# Fitting a minibinder to a pentapeptide repeat-containing protein

The target was a pentapeptide repeat-containing protein from Alphaproteobacteria, possibly just one domain of it.

Target sequence: MTFPSLEADCSQCAALCCVLLPFDKSAAFAFDKAGGEPCQHLDACFGCRIHDQLSDRGFKGCVAFDCHGAGQRVVQDVFRGSTWREDPALMSRMSRAFHLMRRVHELLLLLREADGLPLSQAQREEHTALLKMLAPEAVWTEASLETFELSAVETDVRRFLSGLRDIIGA

Starting binder, 63 residues: MSLIELFERIKDIYMAKVPNGTPEEKEEARKEIRDEFVKENPSLKEEIELMLKIIVLMDKIQQ

Backbone model:
Amino acid sequence: MTFPSLEADCSQCAALCCVLLPFDKSAAFAFDKAGGEPCQHLDACFGCRIHDQLSDRGFKGCVAFDCHGAGQRVVQDVFRGSTWREDPALMSRMSRAFHLMRRVHELLLLLREADGLPLSQAQREEHTALLKMLAPEAVWTEASLETFELSAVETDVRRFLSGLRDIIGA
Amino acid sequence: MSLIELFERIKDIYMAKVPNGTPEEKEEARKEIRDEFVKENPSLKEEIELMLKIIVLMDKIQQ
């Protein structure tokens, strides 16, 4: 079984969550921020100036967020290390890729959890087929993400997972 | 009670207990439900644990 890394490595990311995701002022975020707008606490090295104080300063939403490795995959694989800071025209393209990649990685996480269950032969075959679609051998590109039938595969994953109750009746 | 009937009962209780809970709250609910059902059905501990693994995963797809 060959799952890609689903662990966030923010040292390989351009703070995509801090830029692309909006904040709605709440118990989880101390101020409003538009999506696509860099957070005021973002430093020149893609770090958060208040990282060790996030909970205390009203940013429990940042502590709770996990992209499951989507961020570094977009930066390193899709954009080959180029970022919105060097080329602001990339912002909208990176935003699109990030949101698609997050959906891909969320499905991969669910499949990883299902991998540990006593799947039937048919269930194992379907699991393998879904994994191959969501973790292709070829590196993701903007073009391959855009043409990928993500909504259809997402539906197939949900159907596969809904059928797991059949393990109980076996 | 069949294993399917037990599964459906555990699923319904779990889904209703902390529908909008944090991951920590959901894990605590899972442990409480496991302990209660294992106490009532000690010979089915492994089956109950498997049922809960499936139920937790099903809950995640409804989020």
């Amino acid at each position: 079984m060959t799952f890609p890394s689903l662990e966030a490595d923010c040292s390989q990311c351009a703070a995509l969550c801090c830029v692309l995701l909006p904040f709605d002022k709440s118990a989880a975020f101390a101020f409003d921020k538009a999506g696509g707008e860099p957070c005021q606490h973002l430093d020149a090295c893609f770090g958060c100036r208040i990282h060790d104080q996030l909970s205390d300063r009203g940013f429990k939403g940042c502590v709770a967020f996990d992209c499951h490795g989507a961020g570094q995959r977009v930066v390193q694989d899709v954009f080959r290390g180029s970022t919105w800071r060097e080329d602001p025209a990339l912002m909208s393209r990176m935003s699109r890729a990030f949101h698609l990649m997050r959906r891909v990685h969320e499905l991969l996480l669910l499949l990883r959890e299902a991998d540990g269950l006593p799947l039937s032969q048919a269930q194992r075959e379907e699991h393998t087929a879904l994994l191959k679609m969501l973790a292709p051998e070829a590196v993701w590109t903007e073009a391959s993400l855009e043409t990928f039938e993500l909504s259809a595969v997402e539906t197939d994953v949900r159907r596969f997972l809904s059928g797991l109750r059949d393990i109980i009746g076996a | 009670m069949s294993l399917i009937e037990l599964f459906e009962r555990i699923k319904d209780i779990y889904m209703a207990k902390v529908p909008n809970g944090t991951p920590e709250e959901k894990e605590e609910a899972r442990k409480e439900i496991r302990d209660e059902f294992v106490k009532e059905n000690p010979s089915l501990k492994e089956e109950i644990e498997l049922m809960l693994k499936i139920i937790v995963l099903m809950d995640k797809i409804q989020q």

The site was largely helical. It offered the nonpolar target residues L110, A114, L161, L164, I167 and I168, a loop bearing L117 and P118, and the charges of E113, R158 and R165. The binder faced it with helices 1 and 3, and all edits were made in the binder. Structures and outcomes alike were computed, not measured, with each ranking based on a predicted interface.

## Round 1

L50F+L57F+M58S altered helix 3, where L50 met target P118 and I168, L57 met L110, E113 and A114, and M58 grazed L161. The variant ranked far lower than the starting design and could not be placed reliably. Two aromatic rings may have been too bulky for surfaces that accommodated leucine.

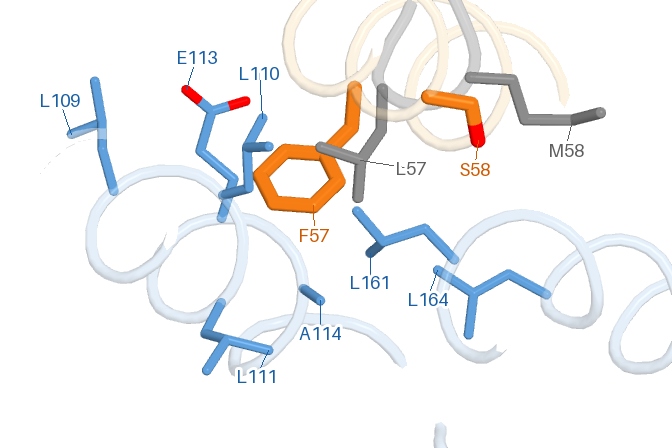
L57F and M58S near target L110, A114 and L161, overlaid on the earlier pose, with old side chains gray, new ones orange and target residues blue. Only one of the repeated predictions is pictured each time, with dashes for its possible hydrogen bonds; only those that persist from model to model count as bonds in the text.

## Round 2

L57V+K60H replaced that same leucine and a lysine that lay against target L110 and formed a salt bridge with E113. The pair ranked far lower, with no dependable binding mode. Valine has less reach than leucine, and histidine, mostly uncharged, would probably replace the salt bridge poorly.

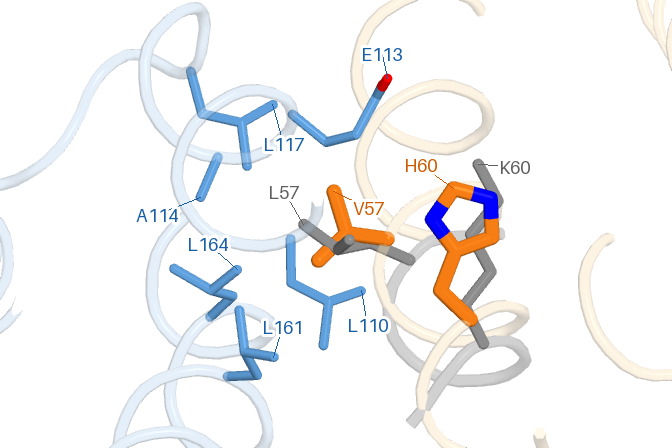
L57V and K60H beside target L110, E113 and A114.

## Round 3

I4V+F7I+K60W changed the lysine along with two residues of helix 1: I4 touched target I168 and G169, and F7 covered R165 and I168. This design ranked far lower and its position was uncertain. Less nonpolar surface on helix 1 and the loss of a positive charge could both have contributed.

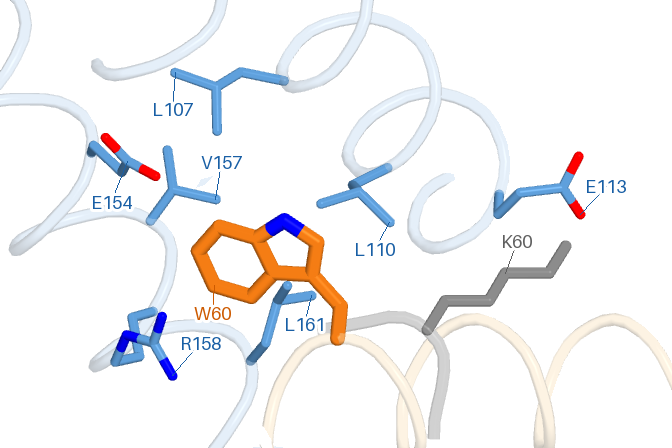
K60W near target L110 and E113.

## Round 4

In E8R+M51V+L57Q, the outgoing E8 paired with target R165, M51 touched I168, and L57 rested on L110, E113 and A114. The result ranked far lower, without a trustworthy complex. Arginine facing arginine invites repulsion, and glutamine may have been too polar for the leucine's surroundings.

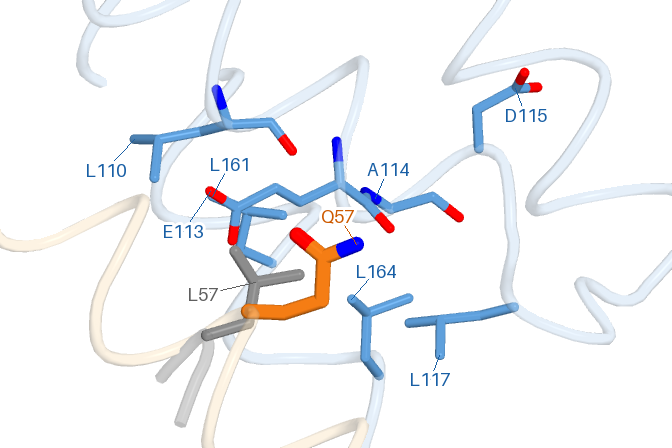
L57Q overlaid on the earlier pose, near target L110, E113 and A114.

## Round 5

E8D+K60R+I61K edited the partners of target R165 and E113, plus I61, which touched L161 and made a backbone hydrogen bond to R158. It ranked far lower, and no clear pose emerged. Two edits preserved charge, so suspicion fell on the lysine introduced beside a target leucine and arginine.

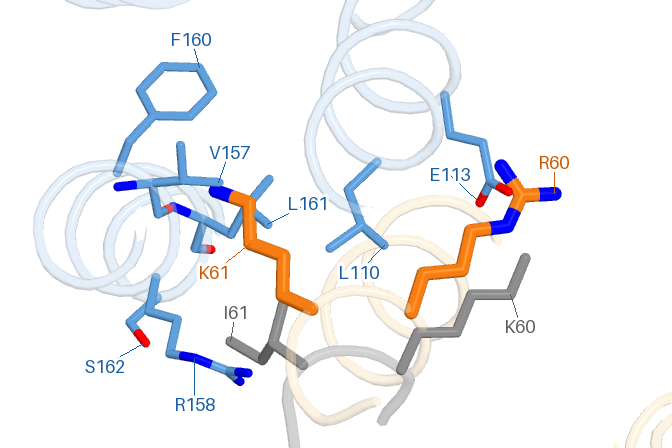
I61K and K60R overlaid on the earlier pose, near target E113, R158 and L161.

## Round 6

I4M+I61E replaced the isoleucines touching target I168 and G169 at one end of the site and L161 at the other. The ranking was far lower, with the placement unresolved. Glutamate might seem suited to the nearby R158, but this position probably needed a nonpolar side chain more than a charge.

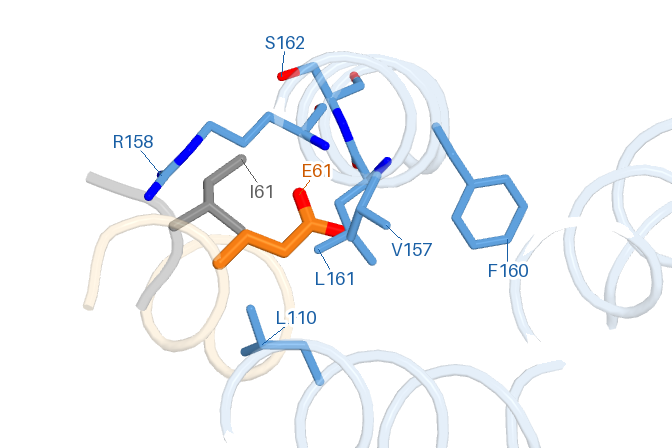
I61E overlaid on the earlier pose, near target R158 and L161.

## Round 7

F7I+L50M+L57Y changed the residues over target R165 and I168, P118 and I168, and L110, E113 and A114, respectively. The variant ranked far lower and lacked a convincing pose. All three replacements were largely hydrophobic, which suggested that shape mattered too.

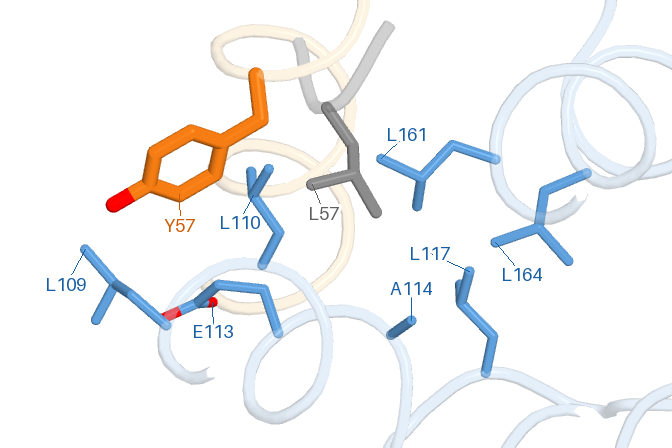
L57Y beside target L110, E113 and A114.

## Round 8

I4L+L50I+K53V exchanged I4, next to target I168 and G169, L50, next to P118 and I168, and K53, which leaned on L117. This combination ranked higher and became the running best.

Binder I50 now met target L117 and P118, and V53 retained the L117 contact. Two compact, branched side chains may have suited this nonpolar loop, though no edit was tested alone. The gain came even though L4 only brushed target R165 and I168 and binder K60 lost its salt bridge.

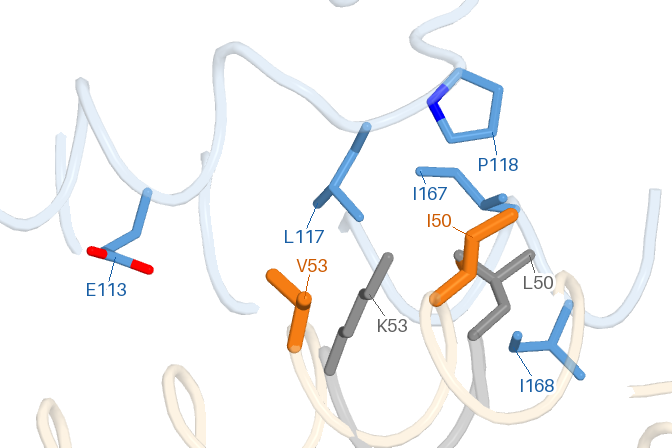
L50I and K53V beside target L117 and P118.

## Round 9

L3F+L4A+M51Q centered on target I168, which L3 and L4 touched lightly and M51 more fully; L4 also grazed R165. Against the new running best it ranked far lower, with no reliable placement. Alanine and glutamine may have left I168 with too little hydrophobic cover.

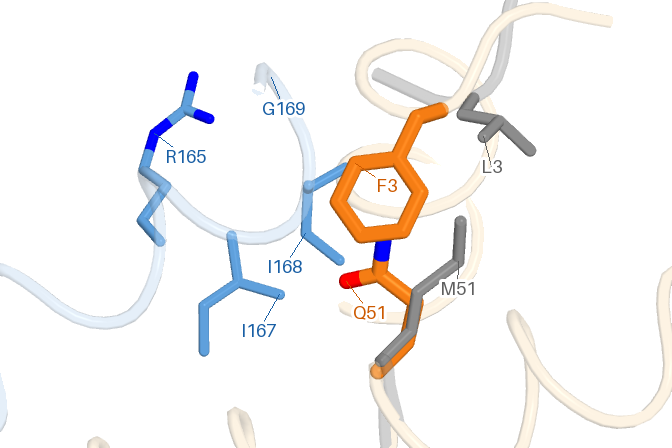
M51Q and L3F overlaid on the earlier pose, near target I168.

## Round 10

L4N+E8Y+Q62R altered L4, in light contact with target R165 and I168, E8, paired with R165, and Q62, just reaching R158. The design ranked lower.

Binder N4 and Y8 both hydrogen-bonded to target R165, with the tyrosine also lying against it, while R62 still only skimmed R158. Neutral hydrogen bonds may not have compensated for the salt bridge, and R62 brought like charges close.

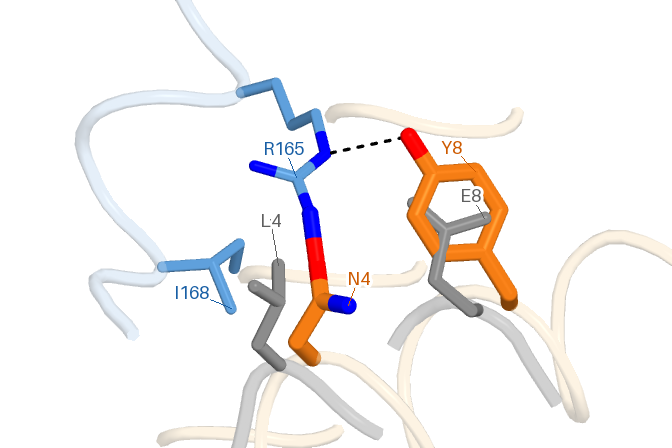
L4N and E8Y near target R165 and I168.

## Round 11

V53I+I54V+K60Q modified V53 on target L117, I54 among L117, L164, I167 and I168, and K60 on L110. It ranked far lower, and the model found no assured pose. Losing even one methyl group from the well-surrounded I54 could have loosened the fit, although either other edit might have been responsible.

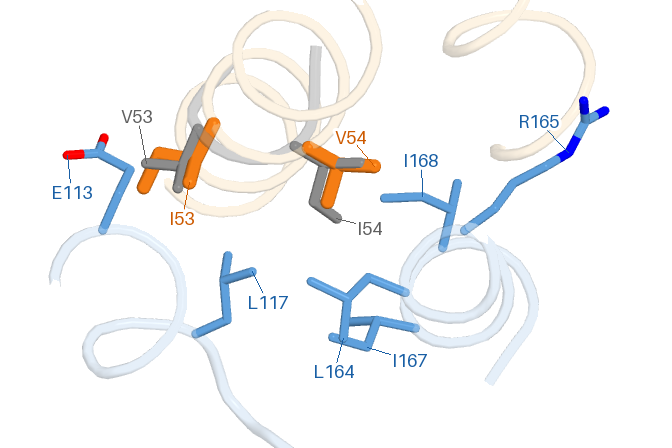
I54V and V53I near target L117, L164, I167 and I168.

## Round 12

L3K+Q62D changed two peripheral residues, in slight contact with target I168 and R158, respectively. The pair ranked higher and was carried forward as the running best.

Binder D62 formed a salt bridge with target R158, while K3 remained marginal. Elsewhere, binder L4 settled against target I168 and G169, and K60 regained its bridge to E113. The new charge pair was a plausible cause, but its effect could not be separated from that of L3K.

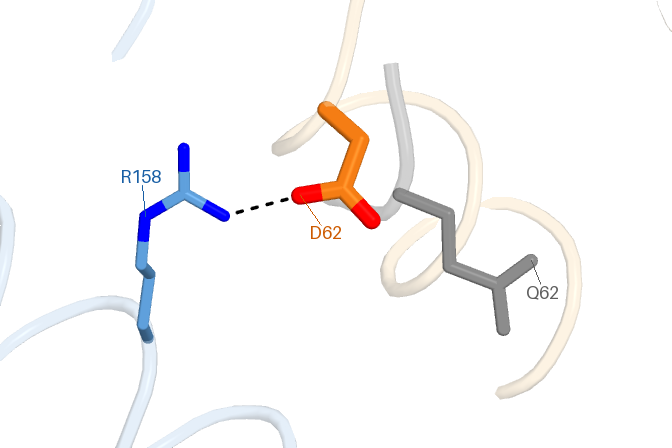
Q62D beside target R158.

## Round 13

I50V+L57F edited I50, then resting on target P118, and L57, on L110, E113, A114 and L161. This variant ranked far lower.

Binder V50 shifted to target L117, and F57 added L164 to the leucine's contacts. However, binder I54 lost L164, and I61 gained S162 but lost L110 and a backbone hydrogen bond to R103. The ring may have made its extra contact by displacing its neighbors.

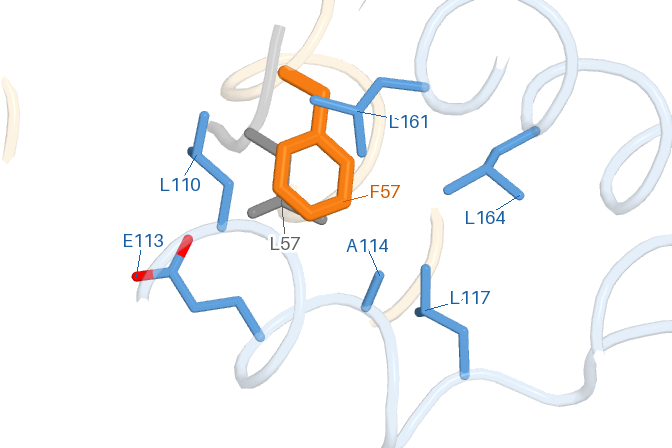
L57F among target L110, E113, A114, L161 and L164.

## Round 14

F7R+V53A+I61K replaced F7 over target R165 and I168, V53 on L117, and I61, whose contacts by then included L110, R158 and L161. The outcome was a far lower ranking and an undetermined pose. Two hydrophobic residues had become positive charges next to target arginines, probably harming both packing and electrostatics.

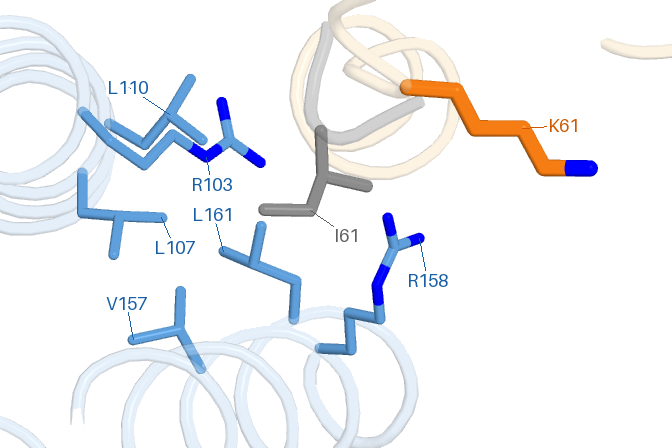
I61K overlaid on the earlier pose, near target R103, L110, R158 and L161.

## Round 15

F7L+M58I swapped the ring over target R165 and I168 and the methionine that grazed L161. Together they ranked far lower.

Binder L7 kept target I168 but not R165, which I58 now touched. Binder K60 lost its salt bridge, and I61 again traded target R103 and L110 for S162. A flat ring may cover arginine better than leucine does, though branching at position 58 could also have shifted helix 3.

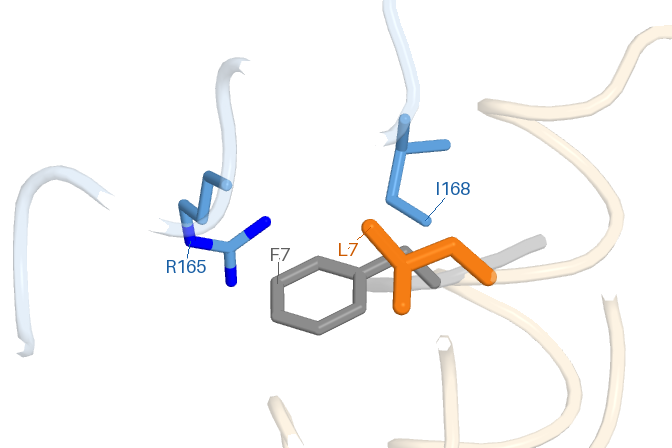
F7L near target R165 and I168.

## Round 16

E8D+D35E+E49D shortened the partner of target R165 and exchanged two acidic residues with no persistent target contact, in helices 2 and 3. The design ranked higher, becoming the running best.

Binder D8 kept the salt bridge, L4 gained contact with target R165, and M58 met S162. E35 and D49 still made no lasting contact. The shorter acid may have allowed a closer fit, but the contacts did not establish the cause. E8D had also appeared in round 5, suggesting that its companions accounted for that drop.

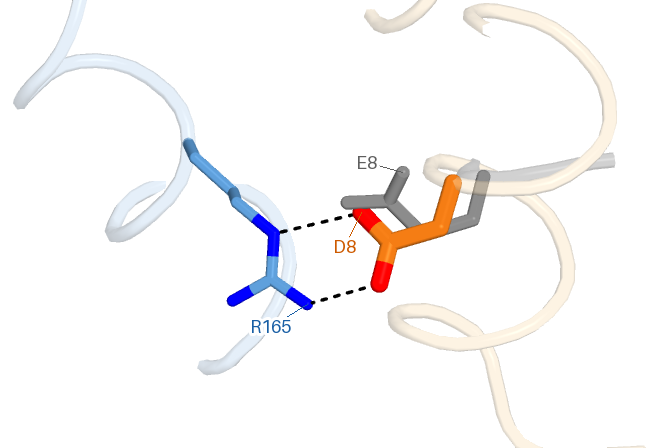
E8D beside target R165.

## Round 17

F7Y+I54Y+I61D changed F7 on target R165 and I168, I54 among L117, L164, I167 and I168, and I61 against L107, L110, V157, R158 and L161. The variant ranked far lower, with no credible pose. Tyrosine probably crowded position 54, and aspartate would have put a charge among mostly nonpolar neighbors.

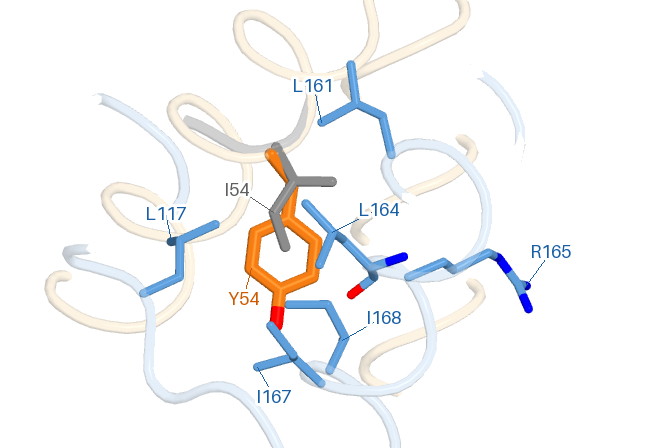
I54Y overlaid on the earlier pose, near target L117, L164, I167 and I168.

## The resulting design

The best design overall came from round 16 and carried L3K+I4L+E8D+D35E+E49D+L50I+K53V+Q62D. It ranked far higher than the start, with a confidently predicted interface.

Final sequence: MSKLELFDRIKDIYMAKVPNGTPEEKEEARKEIREEFVKENPSLKEEIDIMLVIIVLMDKIDQ

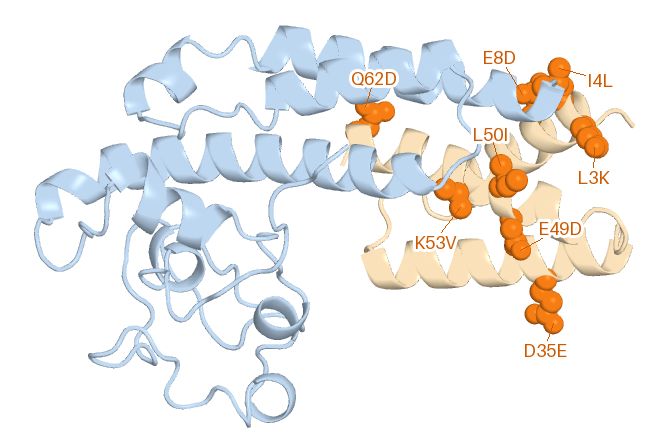
The final complex, with the target pale blue, the binder pale orange and side chains that differ from the start as orange spheres.

## What the target wants from a binder

The predictions favored an aliphatic ridge on binder helix 3: I54 against target L117, L164, I167 and I168, L57 against L110, A114 and L161, and I61 against L107, L110, V157 and L161. Binder I50 and V53 covered the target's loop, while L4, F7 and M51 surrounded I168, with F7 also covering R165.

Around this core they favored complementary charges: binder D8 for target R165, K60 for E113 and D62 for R158.

Since edits always came in groups, the cautions are inferences. The predictions argued against rings or smaller residues at binder positions 54 and 57, a polar residue at 57, either charge at 61, replacing F7 or K60, and positive charges facing the target's arginines.